# Recognizing a Helical Surface: An Antibody Fv and a MalT-like TPR Protein

The starting design is an antibody Fv directed at a MalT-like TPR region domain-containing protein from Streptomyces antimycoticus, possibly a single domain of it.

Target sequence: MRRLTGDYAGASELAEQSLKLFRTLGNRHSEAKALQDLGRVQTELRTFTAATDLLARSRALFAEVGDTQGKRKH

Starting design: VH: QVQLVQSGAEVKKPGSSVKVSCKASGYDIFNHSVHWVRQAPGQGLEWIGYIFLAIDLLEYNQKFKDKATITADESTNTAYMELSSLRSEDTAVYYCARLTIFRAYWGQGTLVTVSS VL: DIQMTQSPSTLSASVGDRVTITCSASSSVYDVHWYQQKPGKAPKLLIYTSSYLESGVPARFSGSGSGTEFTLTISSLQPDDFATYYCHQDDNYPLTFGQGTKVEVK

Structure prediction before any mutation:
């Protein structure tokens, strides 16, 4: 993705496509990671309300699956 | 600064085709989706499909798969939609749009009128 | 396909009224977006991800809901608010819109 360098809005749309894919596949762990990544991209775009919401949704989904794999790295 | 400018209104005869253009400014369409949405007179909005060049995605609403052909040219920063085998039911305003879960940017619309 | 059904289809109201428009999805969606459209104009995004106001949208607009039931509320209708409103889901392909709710002068 040569042209994507420095285009956070484009990176955000790529992250949205990943989120939709993982939701379609039913992969809830990957969905939670995609929400986290999208929230981090929104922080770089300084859209902090959206970022806060996405990160909260990610946290809730990680908790829902009873999964500490994405949170517990040691 | 993000703007989508569409080609002008068209009057076409049944059986012909039309190609609507959508020129983007203020961003690079390569890294963003371009959606097409139609609105028949007095009717609601119908999604036709979208293209996303950077990841080679091209998706159509099955209703329009044999009617519409969506393309884009990154060198001119312009997306296109061609409608084939036009019928009077294809009379509508056609919009291009950049639609994300946080933002929407719409072209001004292109009226395509199909009449004999 | 996820069908989005709005209620009512047409609503007659006066300036100052509280207006509530509902949107029902045929199966669960994560969020809906709300658009306002005036005659001869492109749709304008009002509410994204069910409840967040787009920049420049007056605070009298609010959105809520989850799963299959979503609402758009105008707390005190203003003259500028007479328009058609659409809910929209982008969770599943094909992307779909509600059939629209026309808010017109009583």
């Amino acid at each position: 993705m040569r042209r994507l360098t420095g285009d956070y809005a484009g990176a955000s749309e790529l992250a949205e496509q990943s989120l939709k894919l993982f939701r379609t596949l039913g992969n809830r762990h990957s969905e939670a990671k995609a929400l986290q990544d999208l929230g981090r991209v929104q922080t770089e775009l300084r859209t902090f309300t959206a970022a806060t919401d996405l990160l909260a949704r990610s946290r809730a989904l990680f908790a829902e699956v009873g999964d500490t794999q994405g949170k517990r790295k040691h | 600064q993000v703007q989508l400018v569409q080609s002008g209104a068209e009057v076409k005869k049944p059986g012909s085709s039309v190609k609507v253009s959508c020129k983007a400014s203020g961003y690079d369409i390569f890294n963003h989706s371009v959606h097409w949405v139609r609105q028949a007179p007095g009717q609601g909005l119908e999604w036709i499909g979208y293209i996303f060049l950077a990841i080679d995605l091209l998706e159509y609403n099955q209703k329009f798969k044999d009617k519409a052909t969506i393309t884009a040219d990154e060198s001119t920063n312009t997306a296109y939609m061609e409608l084939s085998s036009l019928r009077s039911e294809d009379t509508a305003v056609y919009y291009c749009a950049r639609l994300t879960i946080f933002r929407a940017y719409w072209g001004q619309g292109t009226l395509v009128t199909v009449s004999s | 396909d996820i069908q989005m059904t709005q209620s009512p289809s047409t609503l007659s109201a006066s300036v100052g009224d509280r207006v509530t428009i509902t949107c029902s999805a045929s199966s669960s969606v994560y969020d809906v977006h709300w658009y306002q459209q005036k005659p001869g104009k492109a749709p304008k995004l009002l509410i994204y991800t069910s409840s967040y106001l787009e920049s420049g949208v007056p605070a009298r607009f609010s959105g809520s809901g989850s799963g299959t039931e979503f609402t758009l509320t105008i707390s005190s209708l203003q003259p500028d608010d007479f328009a058609t409103y659409y809910c929209h889901q982008d969770d599943n392909y094909p992307l779909t819109f509600g059939q629209g709710t026309k808010v017109e002068v009583k």

Every structure and change in binding described here comes from computation, and none from laboratory measurement. Numbering runs sequentially along each chain. Binder residues are labelled heavy or light, and all others belong to the target.

The Fv lies along the target helix bearing Glu13, Leu14, Glu16 and Gln17. Heavy His32, Ser33 and Arg98 make polar contacts with Glu13, heavy Tyr50 hydrogen-bonds to Gln17, and heavy Phe102 reaches across to Leu38, Gln42, Ala50 and Leu54. At one end, CDR-H1 meets Arg3. At the other, the light chain engages Lys20, Arg23, Asp53 and Arg57. Each round mutates the incumbent, the best design so far, and is judged against it.

## Round 1: Heavy T100D

Heavy Thr100, in CDR-H3, packs against Glu13. Should T100D be made, recognition of the target is predicted to deteriorate sharply, so the incumbent stays. No reliable pose emerges. The site may be closely fitted to threonine, and a carboxylate beside Glu13 and Glu16 would also invite repulsion.

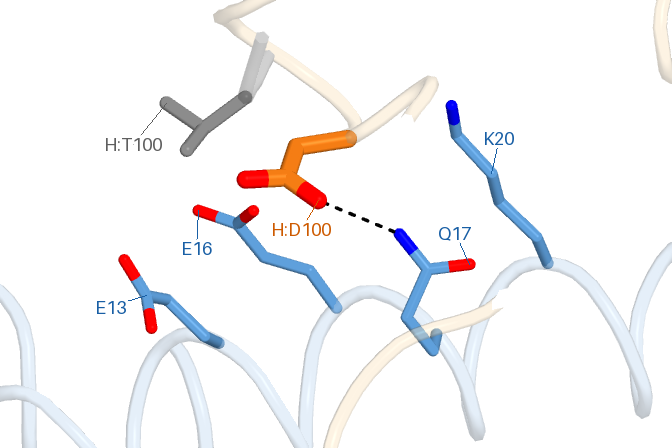
Heavy T100D near Glu13, Glu16, Gln17 and Lys20, with the old side chain gray, the new one orange and target residues blue. Here and below, any dashes link polar atoms that lie close in one sampled model; some don't hold up in repeat predictions, and the text doesn't count them.

## Round 2: Heavy F52W, light Y30R and Y93F

Heavy Phe52 rests on Glu13, Leu14 and Gln17. Light Tyr30 lies against Arg23, and light Tyr93 grazes Gln17 and Lys20. The variant's modelled grip is far looser than before, and it is dropped. It has no dependable placement, so the effects of added bulk, added charge and lost hydroxyls cannot be separated.

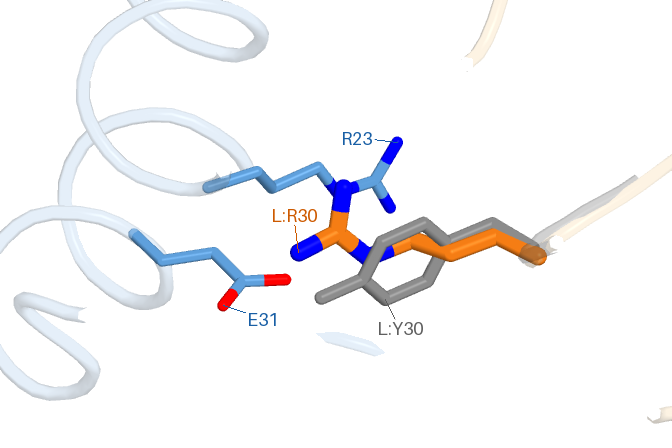
Light Y30R, laid onto the earlier design's pose, with target Arg23 and Glu31.

## Round 3: Heavy A54V, light D31Y and D91V

Heavy Ala54 brushes Met1, light Asp31 forms a salt bridge with Arg57, and light Asp91 just reaches Arg23. The predicted binding outlook is strongly negative, and the incumbent stands. The complex again lacks a credible pose. Removing acids that face target arginines is a plausible cause, though no mutation is isolated.

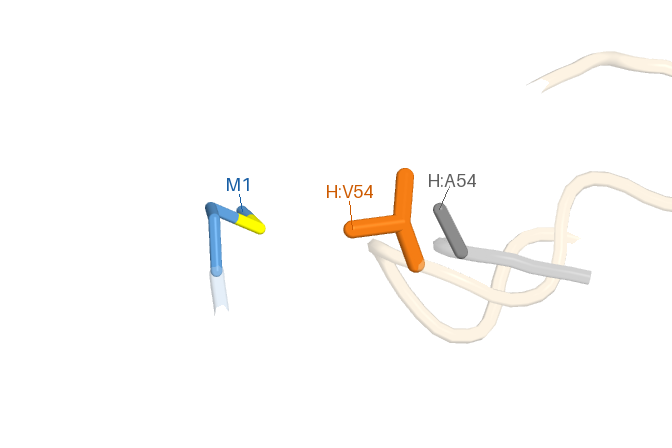
Heavy A54V beside target Met1.

## Round 4: Heavy I101M

Heavy Ile101, in CDR-H3, packs on Glu16 and hydrogen-bonds to it through the backbone. In this model, I101M appears to leave the binder better at binding the target, and the variant becomes the incumbent.

Methionine keeps both interactions and extends to Leu19 and Leu38, while heavy Phe102 gains contact with Glu16. The longer, unbranched side chain probably reaches hydrophobic surface that isoleucine cannot. This seems to outweigh a new close approach between light Asp90 and the similarly charged Glu16.

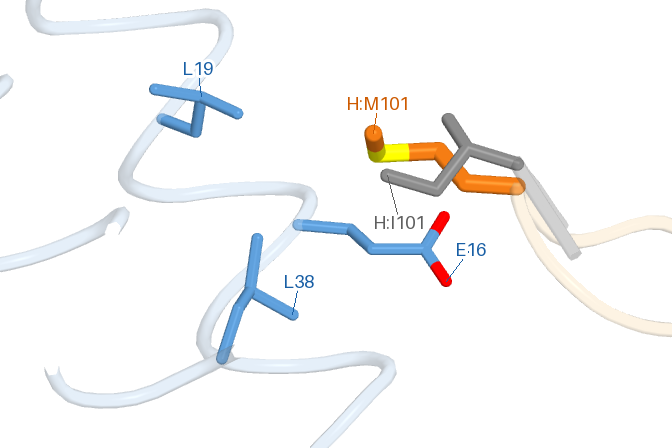
Heavy I101M with target Glu16, Leu19 and Leu38.

## Round 5: Light Y30R

Light Tyr30, in CDR-L1, leans on Arg23. With Y30R made alone, recognition is expected to deteriorate, and the tyrosine is retained.

Arginine still packs there and forms a salt bridge with Glu31, and light Asp91 pairs with Arg23. However, the new positive charge sits close to that of Arg23, and heavy Phe102 loses Glu16. Repulsion and loss of the aromatic face may cost more than the bridges return.

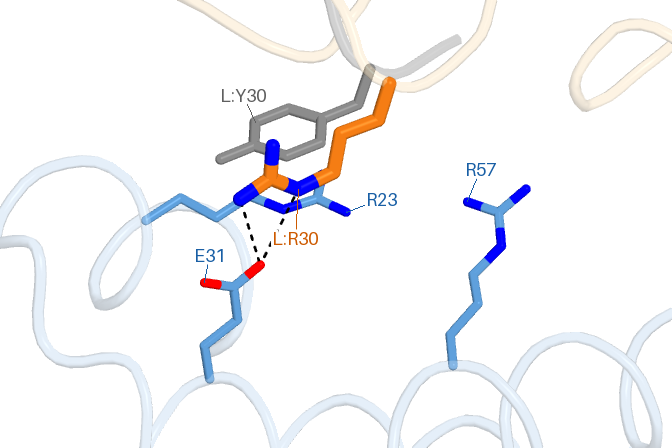
Light Y30R among target Arg23, Glu31 and Arg57.

## Round 6: Heavy N31G and T100S, light D31S

Heavy Asn31 packs on Arg3 and Leu4 and hydrogen-bonds to Asp7 and the Arg3 backbone. Heavy Thr100 contacts Glu13, and light Asp31 pairs with Arg57. The variant's predicted grip is looser than before, so it is set aside.

Heavy Gly31 only skims the surface, heavy Ser100 still meets Glu13, and light Ser31 has no lasting contact. The lost polar interactions offer a likely explanation, but their shares are unknown.

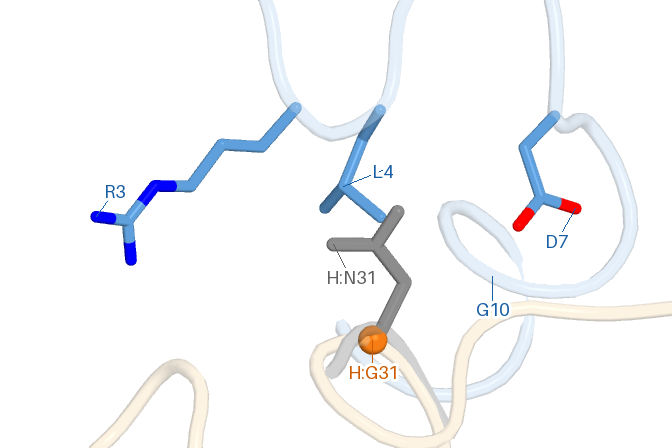
Heavy N31G with target Arg3, Leu4, Asp7 and Gly10.

## Round 7: Heavy A54K, light Y52N and N92S

Heavy Ala54 grazes Met1. Light Tyr52 packs on Thr49 and Asp53, hydrogen-bonding to the latter, and light Asn92 has no steady contact. The computed binding outlook is positive, and all three mutations enter the incumbent.

Heavy Lys54 packs on Leu14, presumably through its methylene groups. Light Asn52 only brushes the target, light Ser92 stays clear, and framework residue light Tyr48 settles on Ala50. The new packing may compensate for heavy Asn31 leaving Leu4 and heavy Arg98 losing its bridge to Glu13. Credit belongs to the set.

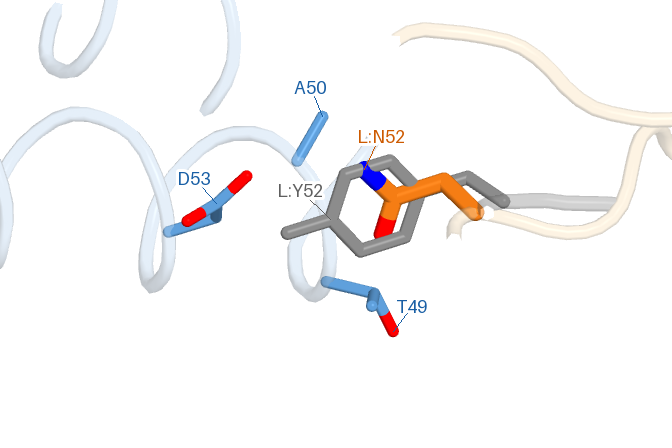
Light Y52N with target Thr49, Ala50 and Asp53.

## Round 8: Heavy F102M, light D31Y and D91N

Heavy Phe102 sits against Glu16, Leu38, Gln42 and Leu54. Light Asp31 bridges to Arg57, and light Asp91 is at the fringe of Arg23. In this model, the mutations leave the binder much worse at binding, and none is kept.

The pose shifts. Heavy Met102 packs on Thr47 instead, light Tyr31 finds no stable partner, and light Asn91 rests on Arg23. Other contacts form, but heavy Lys54 leaves Leu14, heavy Met101 leaves Leu19 and light Tyr48 leaves Ala50. The ring and the salt bridge may both help hold the Fv in register.

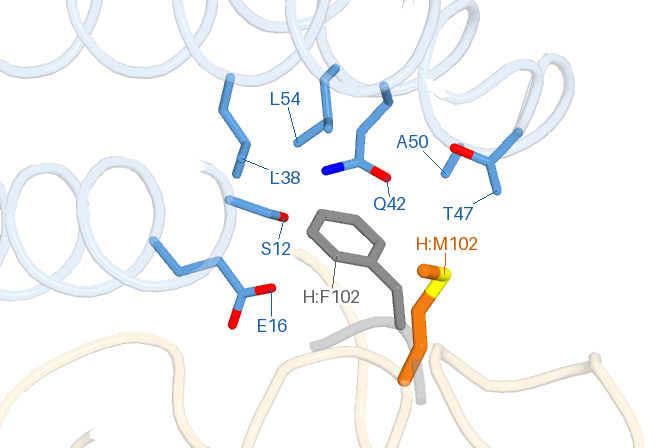
Heavy F102M with target Ser12, Glu16, Leu38, Gln42, Thr47, Ala50 and Leu54.

## Round 9: Heavy N31H

Heavy Asn31, in CDR-H1, now makes only glancing contact with Arg2, Asp7 and Gly10. Should N31H be made, predicted recognition continues essentially unaltered, and the incumbent stays. Histidine skims Gly10 and Glu13, while heavy Met101 regains packing on Leu38. Position 31 seems too loosely engaged for the exchange to matter.

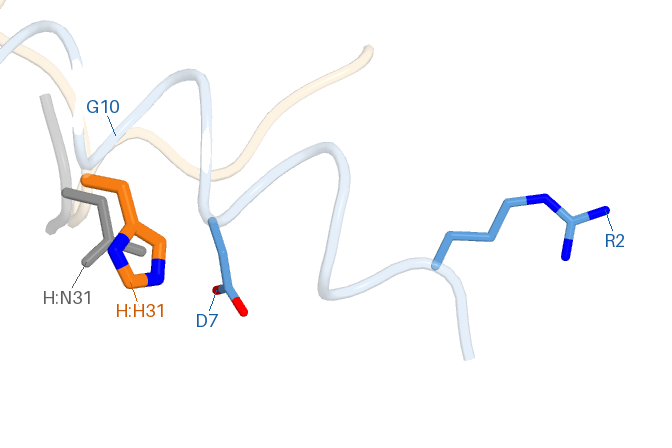
Heavy N31H near target Arg2, Asp7 and Gly10.

## Round 10: Heavy V34T, light E54Q and L95N

Heavy Val34 (CDR-H1), light Glu54 (CDR-L2) and light Leu95 (CDR-L3) all lack steady target contacts. The variant's modelled grip is tighter than before, making it the new incumbent.

The replacements have no steady contacts either, but the salt bridge from heavy Arg98 to Glu13 returns. An indirect effect on loop positioning is possible, though the contacts do not reveal how it would arise or from which mutation.

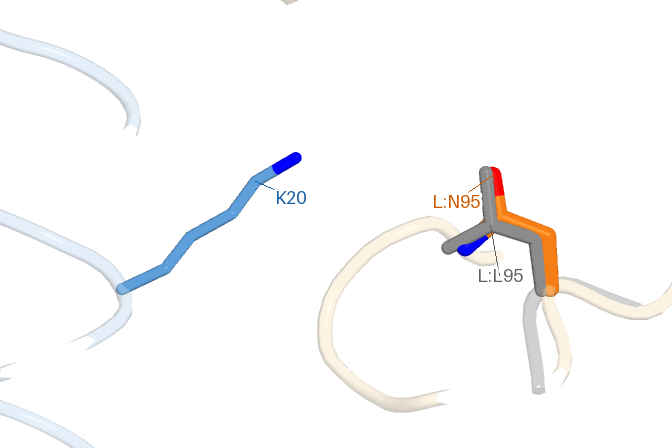
Light L95N with target Lys20.

## Round 11: Heavy N31H

In the updated incumbent, heavy Asn31 lightly touches Gly10 and Glu13. The predicted binding outlook for N31H is neutral, and asparagine remains. Histidine brushes the same residues and Asp7 without a firm interaction, as would be expected at the rim of an interface.

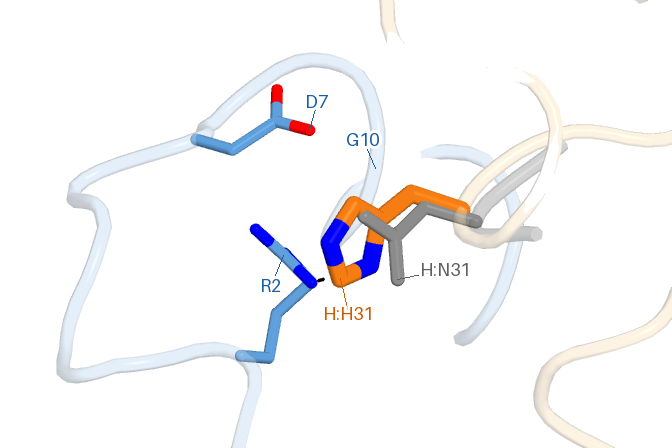
Heavy N31H alongside target Arg2, Asp7 and Gly10.

## Round 12: Heavy S33Y, T100R and M101V

Heavy Ser33 hydrogen-bonds to Glu13 through both backbone and side chain, and heavy Thr100 packs on that glutamate. Heavy Met101 bonds to Glu16 through its backbone and lies against Glu16, Leu19 and Leu38. In this model, the variant appears far worse at binding, and it is discarded.

No trustworthy pose results. Tyrosine and arginine could crowd Glu13, while valine lacks methionine's reach. Any of these changes might contribute.

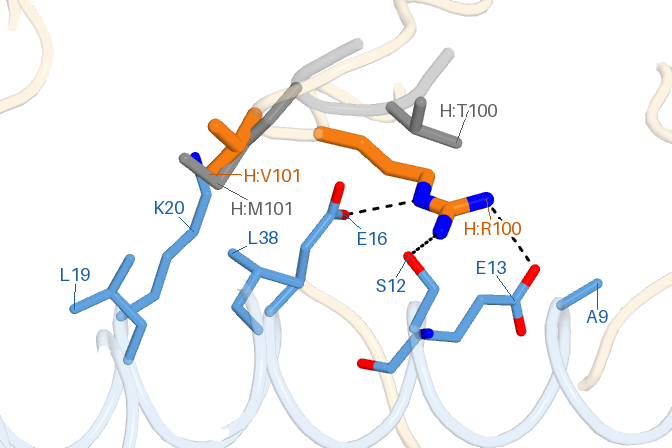
Heavy M101V and T100R with target Ala9, Ser12, Glu13, Glu16, Leu19, Lys20 and Leu38.

## Round 13: Heavy N31H, D56G and R103E

Heavy Asn31 skims Gly10 and Glu13, heavy Asp56 has no regular partner, and heavy Arg103 grazes Thr47. Should these mutations be made, recognition is expected to stay about the same, so the incumbent holds.

Heavy His31 keeps the faint contacts, and heavy Gly56 and Glu103 make no steady ones. The heavy Arg98 bridge and heavy Phe102's contact with Glu16 lapse, and light Asp90 nears Glu16. The contacts do not explain why this costs so little.

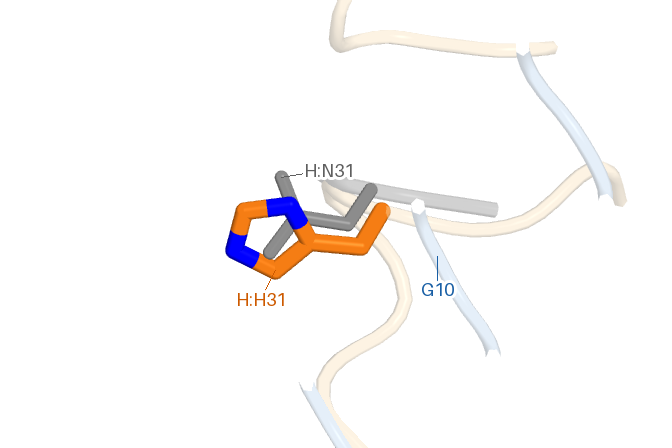
Heavy N31H beside target Gly10.

## Round 14: Heavy R98K and R103N, light Y30E

Heavy Arg98 pairs with Glu13, heavy Arg103 brushes Thr47, and light Tyr30 packs on Arg23. The variant's computed grip is looser than before, and it is not adopted.

Heavy Lys98 preserves the bridge, heavy Asn103 is disengaged, and heavy Phe102 loses Glu16. Light Glu30 packs and pairs with Arg23 but also approaches Glu31. That repulsion is a candidate cause, which this combination cannot isolate.

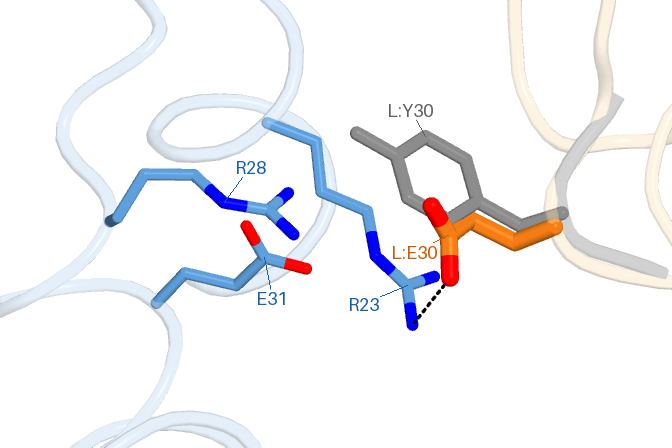
Light Y30E with target Arg23, Arg28 and Glu31.

## Round 15: Heavy I55L and T100V, light Y30T

Heavy Ile55 rests on Gln17, heavy Thr100 on Glu13 and light Tyr30 on Arg23. The modelled binding outlook is strongly negative, leaving the incumbent in place.

Each replacement keeps its partner, and heavy Leu55 adds Leu14. Elsewhere, heavy Tyr50 loses its hydrogen bond to Gln17, heavy Arg98 its bridge and heavy Met101 its contact with Leu19. Small changes in shape and polarity may together unsettle the central fit.

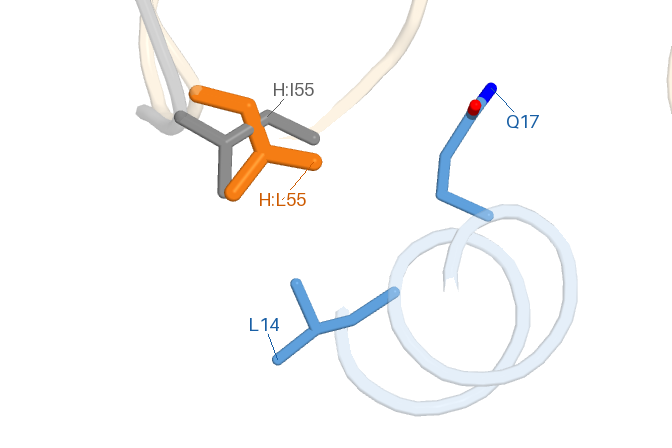
Heavy I55L with target Leu14 and Gln17.

## Round 16: Heavy F52H, I55S and R98S

Heavy Phe52 covers Glu13, Leu14 and Gln17, heavy Ile55 packs on Gln17, and heavy Arg98 bridges to Glu13. In this model, the variant appears no better or worse at binding, and the incumbent is kept.

Heavy His52 and Ser98 barely reach the target, heavy Phe102 loses Glu16, and light Asp90 draws near it. However, heavy Ser55 hydrogen-bonds to Gln17 as heavy Tyr50 lets go, and heavy Arg103 takes over the bridge to Glu13. These substitute partners may offset the losses.

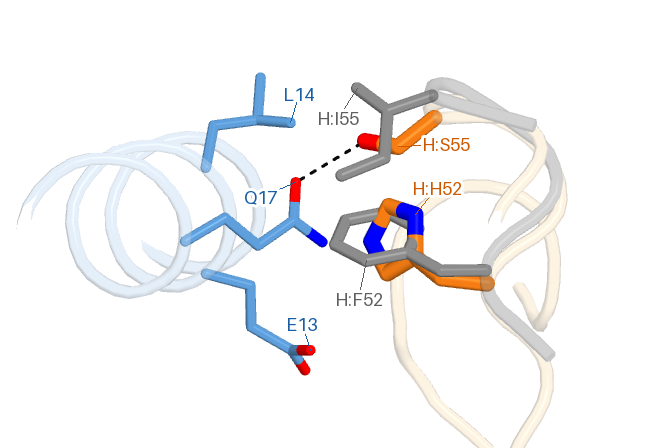
Heavy F52H and I55S with target Glu13, Leu14 and Gln17.

## Round 17: Light Y30E

Light Tyr30 packs on Arg23. Should Y30E be made alone, recognition is predicted to deteriorate, so tyrosine stays.

Glutamate keeps the packing and adds a salt bridge to Arg23, but lies close to Glu31. This mirrors round 5: either charge attracts one target residue and repels its neighbor. A neutral aromatic ring probably suits the site because it covers the arginine without that conflict.

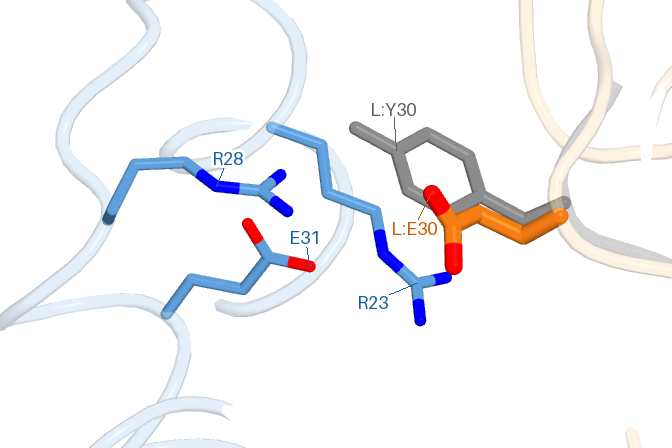
Light Y30E near target Arg23, Arg28 and Glu31.

## The resulting design

The best design is the incumbent from round 10, carrying heavy V34T, A54K and I101M with light Y52N, E54Q, N92S and L95N. It is predicted to bind far better than the starting design, with moderate confidence in the modelled interface.

Final design: VH: QVQLVQSGAEVKKPGSSVKVSCKASGYDIFNHSTHWVRQAPGQGLEWIGYIFLKIDLLEYNQKFKDKATITADESTNTAYMELSSLRSEDTAVYYCARLTMFRAYWGQGTLVTVSS VL: DIQMTQSPSTLSASVGDRVTITCSASSSVYDVHWYQQKPGKAPKLLIYTSSNLQSGVPARFSGSGSGTEFTLTISSLQPDDFATYYCHQDDSYPNTFGQGTKVEVK

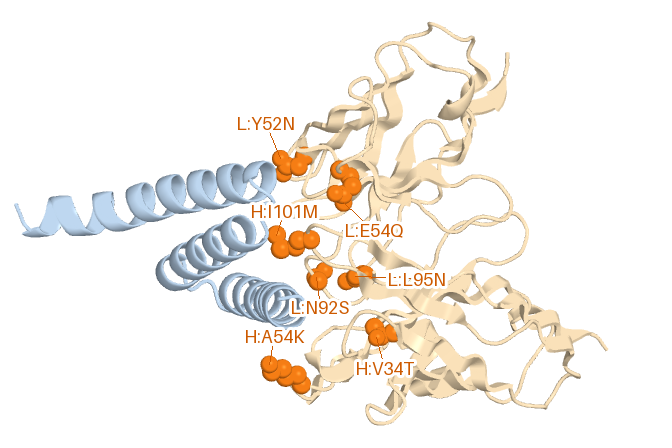
The whole final complex, with the target pale blue, the binder pale orange and side chains that differ from the start as orange spheres.

## What this target wants from a binder

The predictions favor a polar hold on Glu13, supplied by heavy His32 and Ser33, with threonine alongside at heavy 100. A basic partner is also present, though it apparently need not come from heavy 98. They favor a long, flexible hydrophobic residue at heavy 101 to reach Leu19 and Leu38, the only gain traced to a single mutation. Next to it, an aromatic ring at heavy 102 appears to suit the patch around Leu38 and Leu54. Heavy positions 50 to 57 cover Leu14 and Gln17 and allow some exchange of packing for hydrogen bonding.

On the light chain, the predictions favor tyrosine at 30 against Arg23 and, on evidence from combined mutations, an acid at 31 facing Arg57. Light Tyr48 on Ala50, a hydrogen bond from light Asn52 to Asp53 and another from the light Asp90 backbone to Lys20 complete the contact.

They argue against an acid at heavy 100, either charge at light 30 and, less certainly, bulky replacements crowding Glu13. Above all, they disfavor adding a salt bridge that also places the new charge beside a like one.